Nanobody design against a molybdopterin synthase sulfur carrier subunit

The target is the molybdopterin synthase sulfur carrier subunit from Gammaproteobacteria: MHQTIEITVHYFAKLRDLTNKEKESIEIAIESTPKDIYKQLNEMYGLPDNPNLKIAINDSFASWESELQDKDKLVFIPPVTGG

The starting binder is a nanobody, numbered sequentially along its chain: QVQLQESGGGLVQAGGSLRLSCAASGNIDSIIAMGWYRQAPGKERELVASIFGNVIFIYADSVKGRFTISRDNAKNTVYLQMNSLKPEDTAVYYCAASTRAFDPDGARYPGAYNYWGQGTQVTVSS

In silico complex, binder last:
Amino acid sequence: MHQTIEITVHYFAKLRDLTNKEKESIEIAIESTPKDIYKQLNEMYGLPDNPNLKIAINDSFASWESELQDKDKLVFIPPVTGG
Amino acid sequence: QVQLQESGGGLVQAGGSLRLSCAASGNIDSIIAMGWYRQAPGKERELVASIFGNVIFIYADSVKGRFTISRDNAKNTVYLQMNSLKPEDTAVYYCAASTRAFDPDGARYPGAYNYWGQGTQVTVSS
Repeated sequence: MHQTIEITVHYFAKLRDLTNKEKESIEIAIESTPKDIYKQLNEMYGLPDNPNLKIAINDSFASWESELQDKDKLVFIPPVTGG
Repeated sequence: QVQLQESGGGLVQAGGSLRLSCAASGNIDSIIAMGWYRQAPGKERELVASIFGNVIFIYADSVKGRFTISRDNAKNTVYLQMNSLKPEDTAVYYCAASTRAFDPDGARYPGAYNYWGQGTQVTVSS
């Protein structure tokens, strides 16, 4: 695996509490999907498995299998049930 | 109950390349992260590169663009490809693994890793 890209990940609500961060820049393998990234962040931070979680890329809702590009903004959007 | 065995160190001229290998054995399914640290004489051990599940990569600024960390899951082996080597890369390189959660900023601290290899010497002559 030779190529990586840098993205910014944004956390809201419960995820911000669990990561103690509003955002962070991470270097990820090219062709990683939001699903691959969240699985790893779950292991790193102890995030929940959450079937109601949605994602956005560059301010547009996106699929968990979406392709990411360098400098993309990836947002994990928890459901609005409160924290 | 994770064992790490490094190989691939040696003497090389400046501008040259080396590839370090770290084979993991034992309870390898519990490994969250693997990485490489180095320690030059009179200096503290410092992060070189770390890899989380073949997805998230962390590099020291001093090696970005020159070194590449990768993992071969079939062999449970992590590699460090070191290109464009400089005399200041001379150090003992240690493989490390973690089986516990920590954030990517924590990967810069040796205390985040609970298993360590014996170290392999890399010497870069000018």

All structures and binding outcomes here are computational predictions, and none comes from an assay.

The first round makes Ile32Leu in the binder's CDR1 and Pro104Val in CDR3, and the predicted interaction with the target is preserved. Ile32 only grazes Gln40 and Glu43 on the target's helix, and leucine makes no lasting contact. Pro104 rests against target Met44 and Tyr45, while valine keeps only Met44. These small hydrophobic exchanges appear to cost little, but neither is kept.

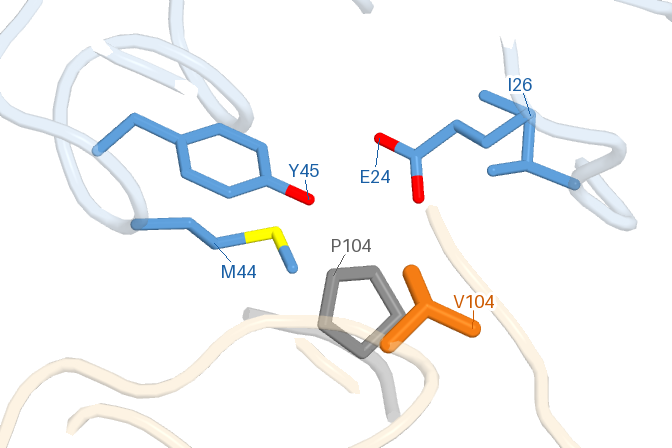
Pro104Val near target Met44 and Tyr45, with the old side chain gray, the new one orange and target residues blue. Each close-up shows one of several predicted models, with close polar atoms joined by dashes; some don't hold up in repeat predictions, and the text doesn't count them.

The next round combines Phe57Leu in CDR2 with Ala101Asn and Asp103Tyr in CDR3. The variant's affinity is estimated to be lower than that of the best design so far, still the starting nanobody. Phe57 normally lies across target strand residues Thr4, Glu27, Ile28 and Ala29, with a backbone hydrogen bond to Glu27. Ala101 brushes target Glu43 and Met44, and Asp103 touches Tyr45. The variant cannot be placed reliably, so its contacts are unknown.

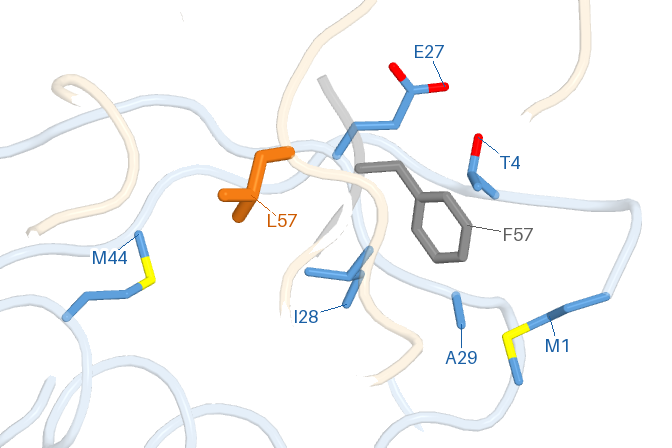
Phe57Leu laid onto the earlier pose, near target Thr4, Glu27, Ile28 and Ala29.

Introducing Tyr59Lys, Phe102Ser and Pro104Asn into the binder lowers its predicted affinity. Tyr59 in CDR2 leans on target Glu27, Phe102 in CDR3 skims Met44, and Pro104 covers Met44 and Tyr45. Replacing these rings with polar side chains may remove useful nonpolar surface, although the new binding geometry is uncertain and no single mutation can be blamed.

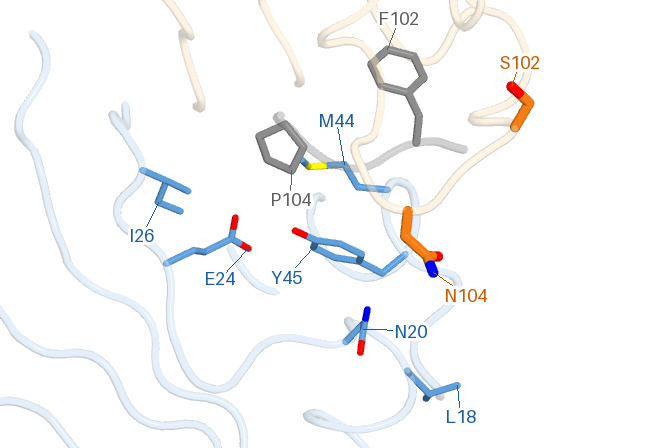
Pro104Asn and Phe102Ser laid onto the earlier pose, near target Ile26, Met44 and Tyr45.

Introduced alone, Gly53Ala in CDR2 produces a loss in predicted binding. The glycine lightly contacts target Gln40, and the alanine variant has no well-defined placement. A methyl group could disturb the loop's local shape without offering a polar contact in return, but the contacts do not establish this.

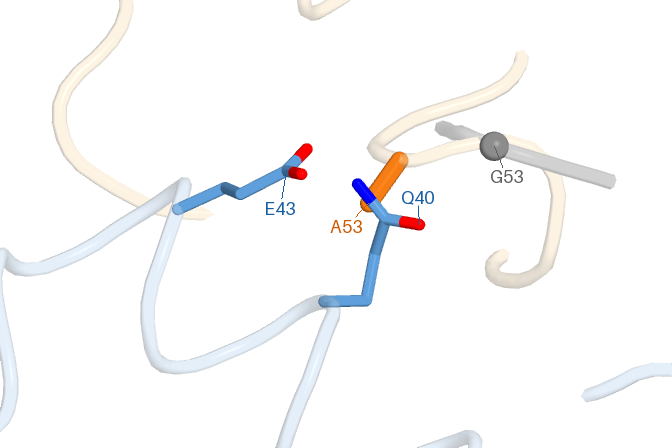
Gly53Ala laid onto the earlier pose, beside target Gln40 and Glu43.

Against the best design so far, the combination of Val55Lys, Tyr59Ile and Phe102Val likely loses on binding. Val55 in CDR2 forms a backbone hydrogen bond with target Ala29 and nestles against Asp36 and Ile37. A long, charged lysine may fit that spot poorly, even with an aspartate nearby. However, the rings facing target Glu27 and Met44 are also gone, and the modelled complex is too uncertain to separate the effects.

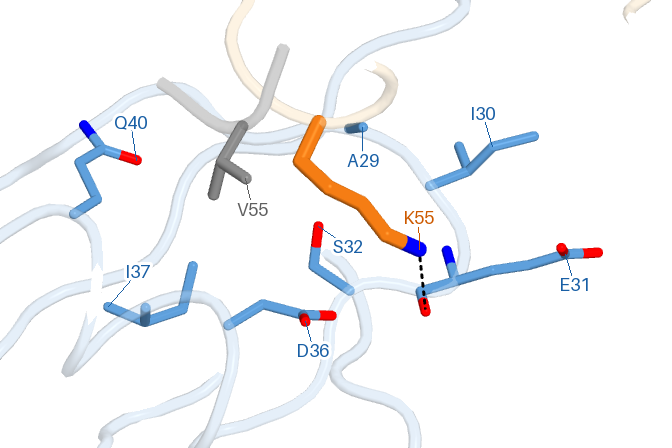
Val55Lys near target Ala29, Asp36, Ile37 and Gln40.

The following round tries Phe57Leu by itself, and the predicted interaction is weakened. The variant has no dependable binding position, so this mutation alone could account for the earlier loss that included it. Leucine is still hydrophobic, which suggests that the target surface around Thr4 and Glu27 to Ala29 needs the broad, flat face of the ring.

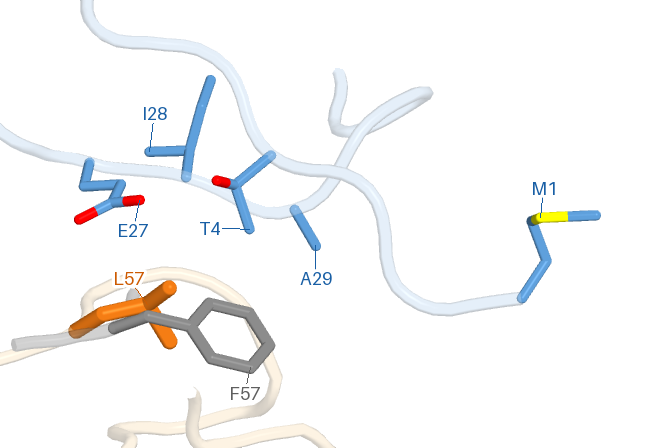
Phe57Leu beside target Thr4, Glu27, Ile28 and Ala29.

The Phe102Tyr variant's affinity is estimated to be higher than that of the best design so far. Where phenylalanine only skims target Met44, tyrosine forms a backbone-to-backbone hydrogen bond with it and lies against Tyr45. Binder Gly53 also gains a backbone hydrogen bond to target Gln40, and Val55 gains contact with the same residue. Since the new bonds use the binder's backbone, the added hydroxyl probably acts indirectly, by changing how the loops settle on the helix. The mutation is carried forward.

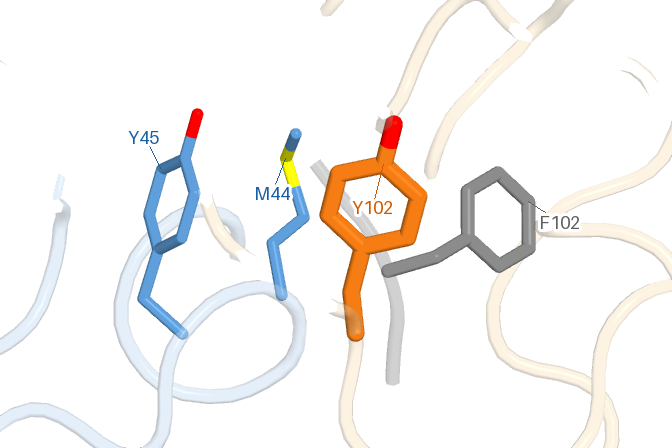
Phe102Tyr beside target Met44 and Tyr45.

Introducing Tyr102Ile, Asp103Thr and Ala112Ser, all in CDR3, raises predicted affinity. Isoleucine retains only a faint contact with target Met44, and the hydrogen bonds from binder positions 102 and 53 disappear. Asp103 has no stable contact in the Tyr102 design, whereas Thr103 sits against target Tyr45. Position 112 makes no lasting contact with either side chain. An uncharged threonine may suit the aromatic neighbor better than a carboxylate does, but the contacts explain the gain only partly and no mutation is isolated. All three are kept.

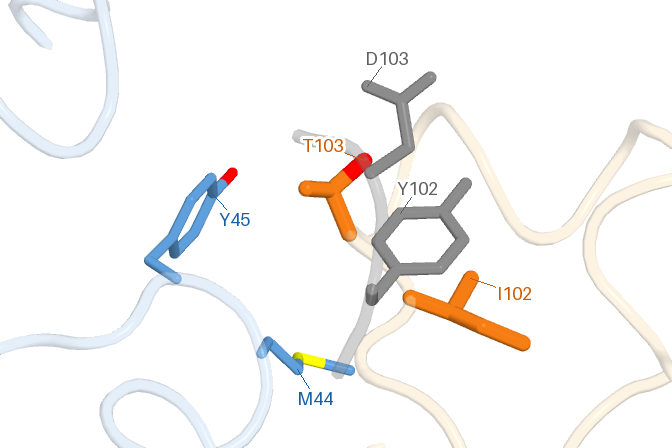
Asp103Thr and Tyr102Ile beside target Met44 and Tyr45, with the old binder laid onto the new pose.

Introduced into this design, Phe52Tyr in CDR2 and Asp105Ser in CDR3 produce a large loss in predicted binding. Phe52 rests on target Gln40 and Met44, and Asp105 forms a salt bridge with Lys21 in a target loop. Serine cannot supply that charge, and tyrosine may push a hydroxyl into a snug contact. Either could matter, and the variant's placement is too doubtful to decide.

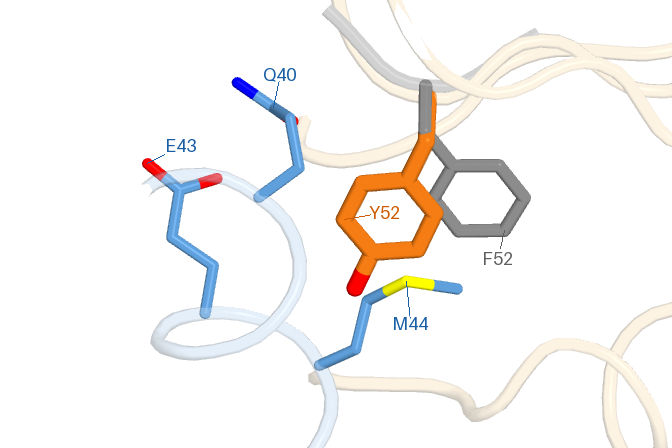
Phe52Tyr near target Gln40, Glu43 and Met44.

Against the best design so far, Ile56Leu with Phe57Leu and Ile102Arg likely loses by a wide margin. Ile56 in CDR2 fits between target strand residue Ile26 and helix residues Gln40, Leu41 and Met44, where a change in branching could spoil the fit. Arginine puts a charge at a position beside Met44. No trustworthy complex emerges, and because Phe57Leu is already unfavorable alone, the round says little about the other two.

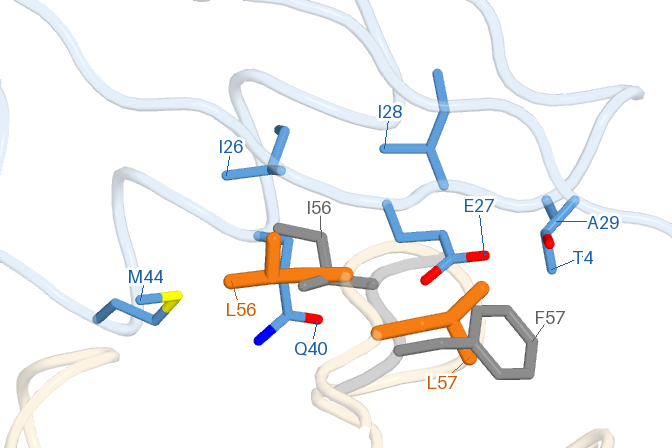
Phe57Leu and Ile56Leu near target Ile26, Glu27, Ala29, Gln40 and Met44.

In the variant carrying Phe52Asp, Phe57Gly and Tyr59Val, the predicted interaction is greatly weakened. This strips CDR2 of the rings that cover target Gln40 and Met44 on the helix and the strand around Glu27. With no reliable model of the complex, lost packing is a reasonable inference, perhaps compounded by placing an acid near target Glu43.

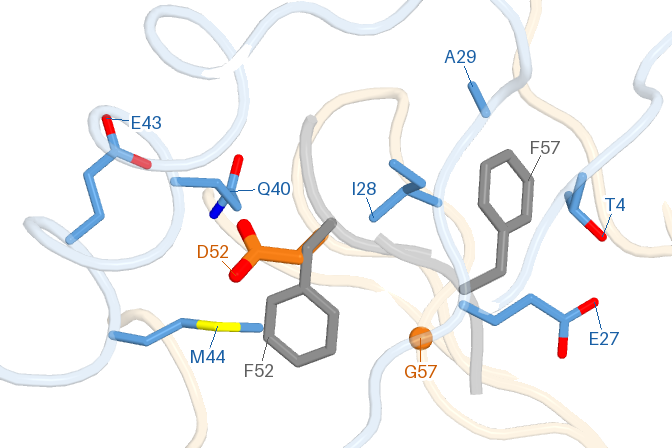
Phe57Gly and Phe52Asp laid onto the earlier pose, near target Glu27, Ala29, Gln40, Glu43 and Met44.

The Val55Trp variant's affinity is estimated to be far lower than that of the best design so far. Valine fits against target Asp36 and Ile37 while its backbone pairs with Ala29. The tryptophan variant finds no convincing placement, plausibly because the indole is too bulky for this junction of strand and helix.

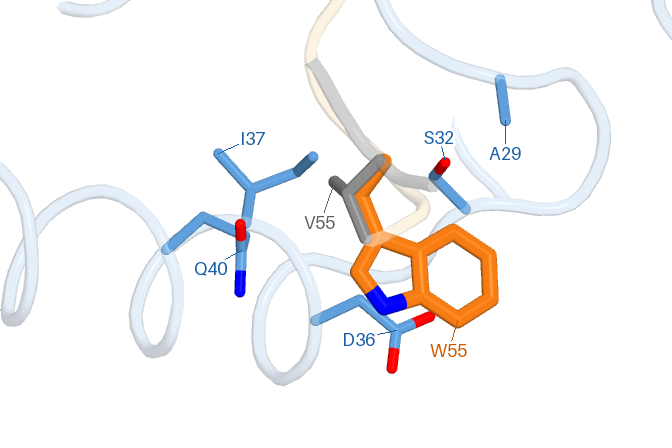
Val55Trp near target Ala29, Ser32, Asp36 and Ile37.

Introducing Ile28Thr and Ile32Lys into the binder's CDR1 raises its predicted affinity. Binder position 28 has no stable target contact before or after. At position 32, a glancing contact with target Glu43 becomes closer packing and a salt bridge. Lysine offers both reach and a complementary charge, which the earlier leucine lacks. That makes it the likelier contributor, although it is not tested alone. Both mutations are carried forward.

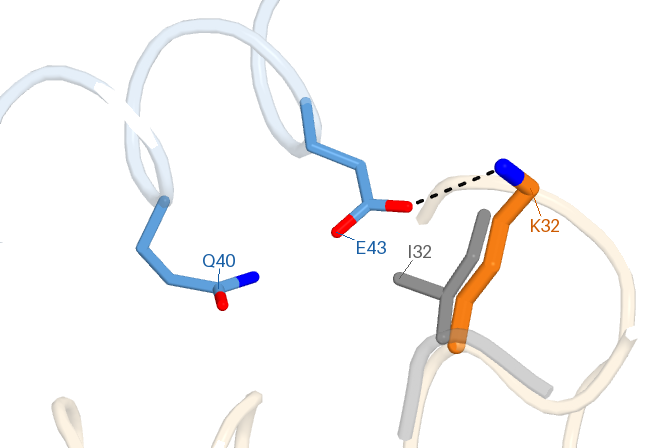
Ile32Lys beside target Gln40 and Glu43.

Introduced together, Val55Thr, Ile56Asp and Tyr59Ile produce a large loss in predicted binding. Ile56 now contacts target Ile26, Gln40 and Leu41, a largely nonpolar site where burying an aspartate should be costly. Threonine also adds polarity near target Ile37, and isoleucine removes the ring beside Glu27. The variant's position on the target is unresolved, so their separate roles remain open.

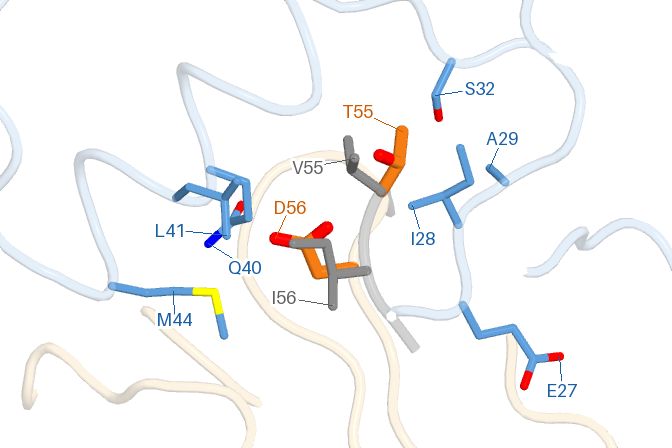
Val55Thr and Ile56Asp laid onto the earlier pose, near target Ala29, Gln40, Leu41 and Met44.

Against the best design so far, Thr103Pro likely loses on binding. Both residues touch target Tyr45, so the contacts do not explain the difference. Proline restricts the backbone and would sit directly before the binder's Pro104, which may distort CDR3.

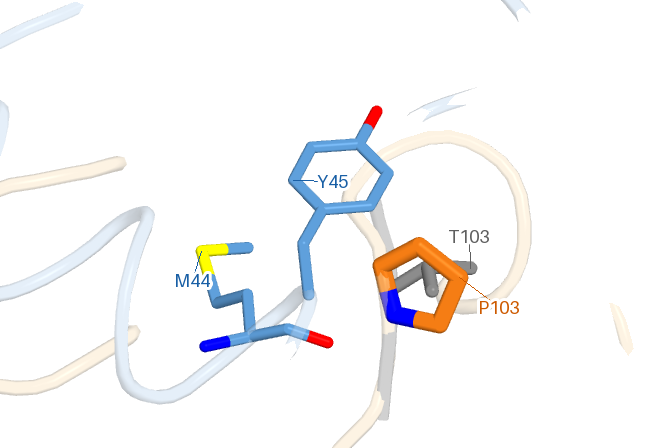
Thr103Pro beside target Met44 and Tyr45.

In the Gly53His variant, the predicted interaction is preserved. Histidine replaces a slight contact with target Gln40 by a hydrogen bond to Glu43. Meanwhile, binder Val55 loses contact with target Asp36 and Ile37, and Ile56 with Leu41. The new bond may offset that lost packing, a compensation that alanine's side chain cannot offer. Glycine stays.

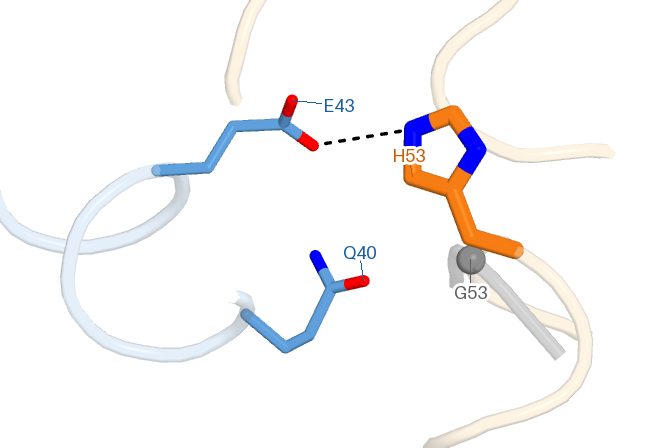
Gly53His beside target Gln40 and Glu43.

The Pro104Met variant's affinity is estimated to be close to that of the best design so far. Methionine keeps the contacts with target Met44 and Tyr45 and reaches Glu24 and Ile26 on the strand. The extra surface may be paid for by giving up a rigid ring for a flexible chain. Proline stays.

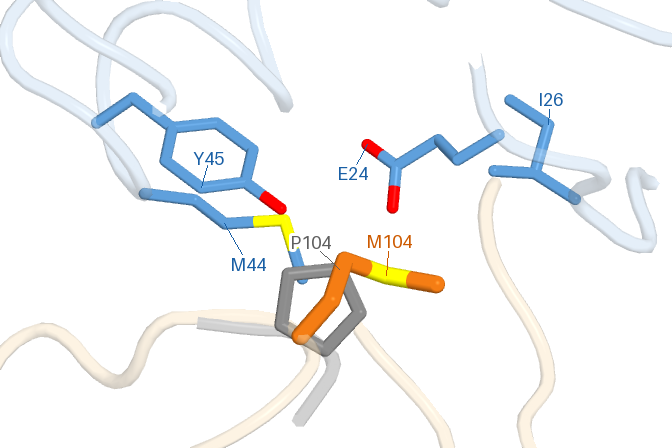
Pro104Met near target Glu24, Ile26, Met44 and Tyr45.

Introducing Val55Trp again, now with Thr28 and Lys32 in the binder, sharply lowers predicted affinity. This time the complex can be modelled. The backbone hydrogen bond to target Ala29 survives, and the indole lies against Ala29, Ser32 and Asp36, but valine's contact with Ile37 is lost. The larger ring apparently cannot occupy the recess that valine fills. The mutation is not kept.

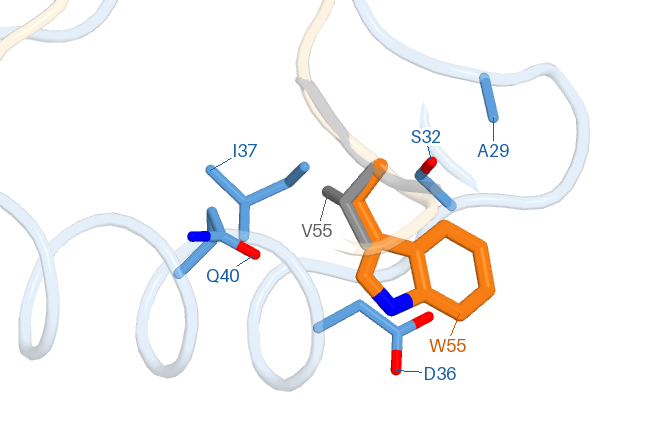
Val55Trp beside target Ala29, Ser32, Asp36 and Ile37.

The best design overall carries Ile28Thr, Ile32Lys, Phe102Ile, Asp103Thr and Ala112Ser relative to the start. It is predicted to bind far better than the starting nanobody, with a confidently modelled interface. Its sequence is: QVQLQESGGGLVQAGGSLRLSCAASGNTDSIKAMGWYRQAPGKERELVASIFGNVIFIYADSVKGRFTISRDNAKNTVYLQMNSLKPEDTAVYYCAASTRAITPDGARYPGSYNYWGQGTQVTVSS

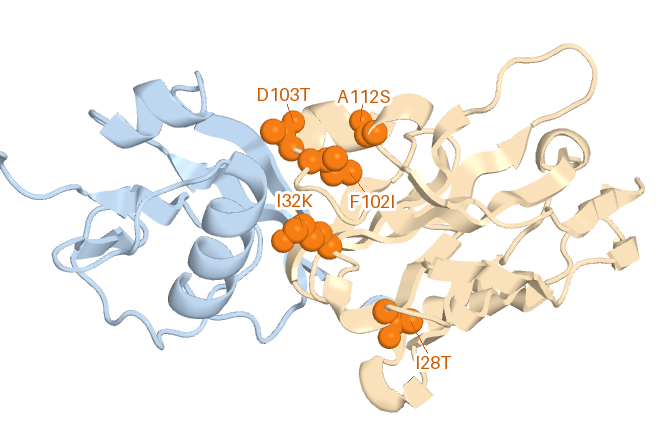
The final complex, with the target pale blue, the binder pale orange and the side chains that differ from the start as orange spheres.

The predictions favor keeping the binder's CDR2 intact across the target's strand and helix, including its backbone hydrogen bonds to target Glu27 and Ala29. The clearest preferences are an aromatic ring at binder position 57 and a compact hydrophobic side chain at 55, with glycine the safest choice at 53. Binder Phe52, Ile56 and Tyr59 complete this surface and are worth retaining, although they are changed only in combinations.

Around that core, the predictions favor a positive charge at binder position 32 facing target Glu43 and a negative one at 105 facing Lys21, though neither is tested alone. Near target Met44 and Tyr45, CDR3 does well with tyrosine at 102, or with isoleucine there alongside Thr103 and Ser112. Position 104 tolerates proline, methionine and probably valine. The changes to avoid are leucine at 57, tryptophan at 55, alanine at 53, proline at 103 and, more tentatively, charged residues in the hydrophobic center of CDR2. Added contacts appear to help little when they displace the packing already there.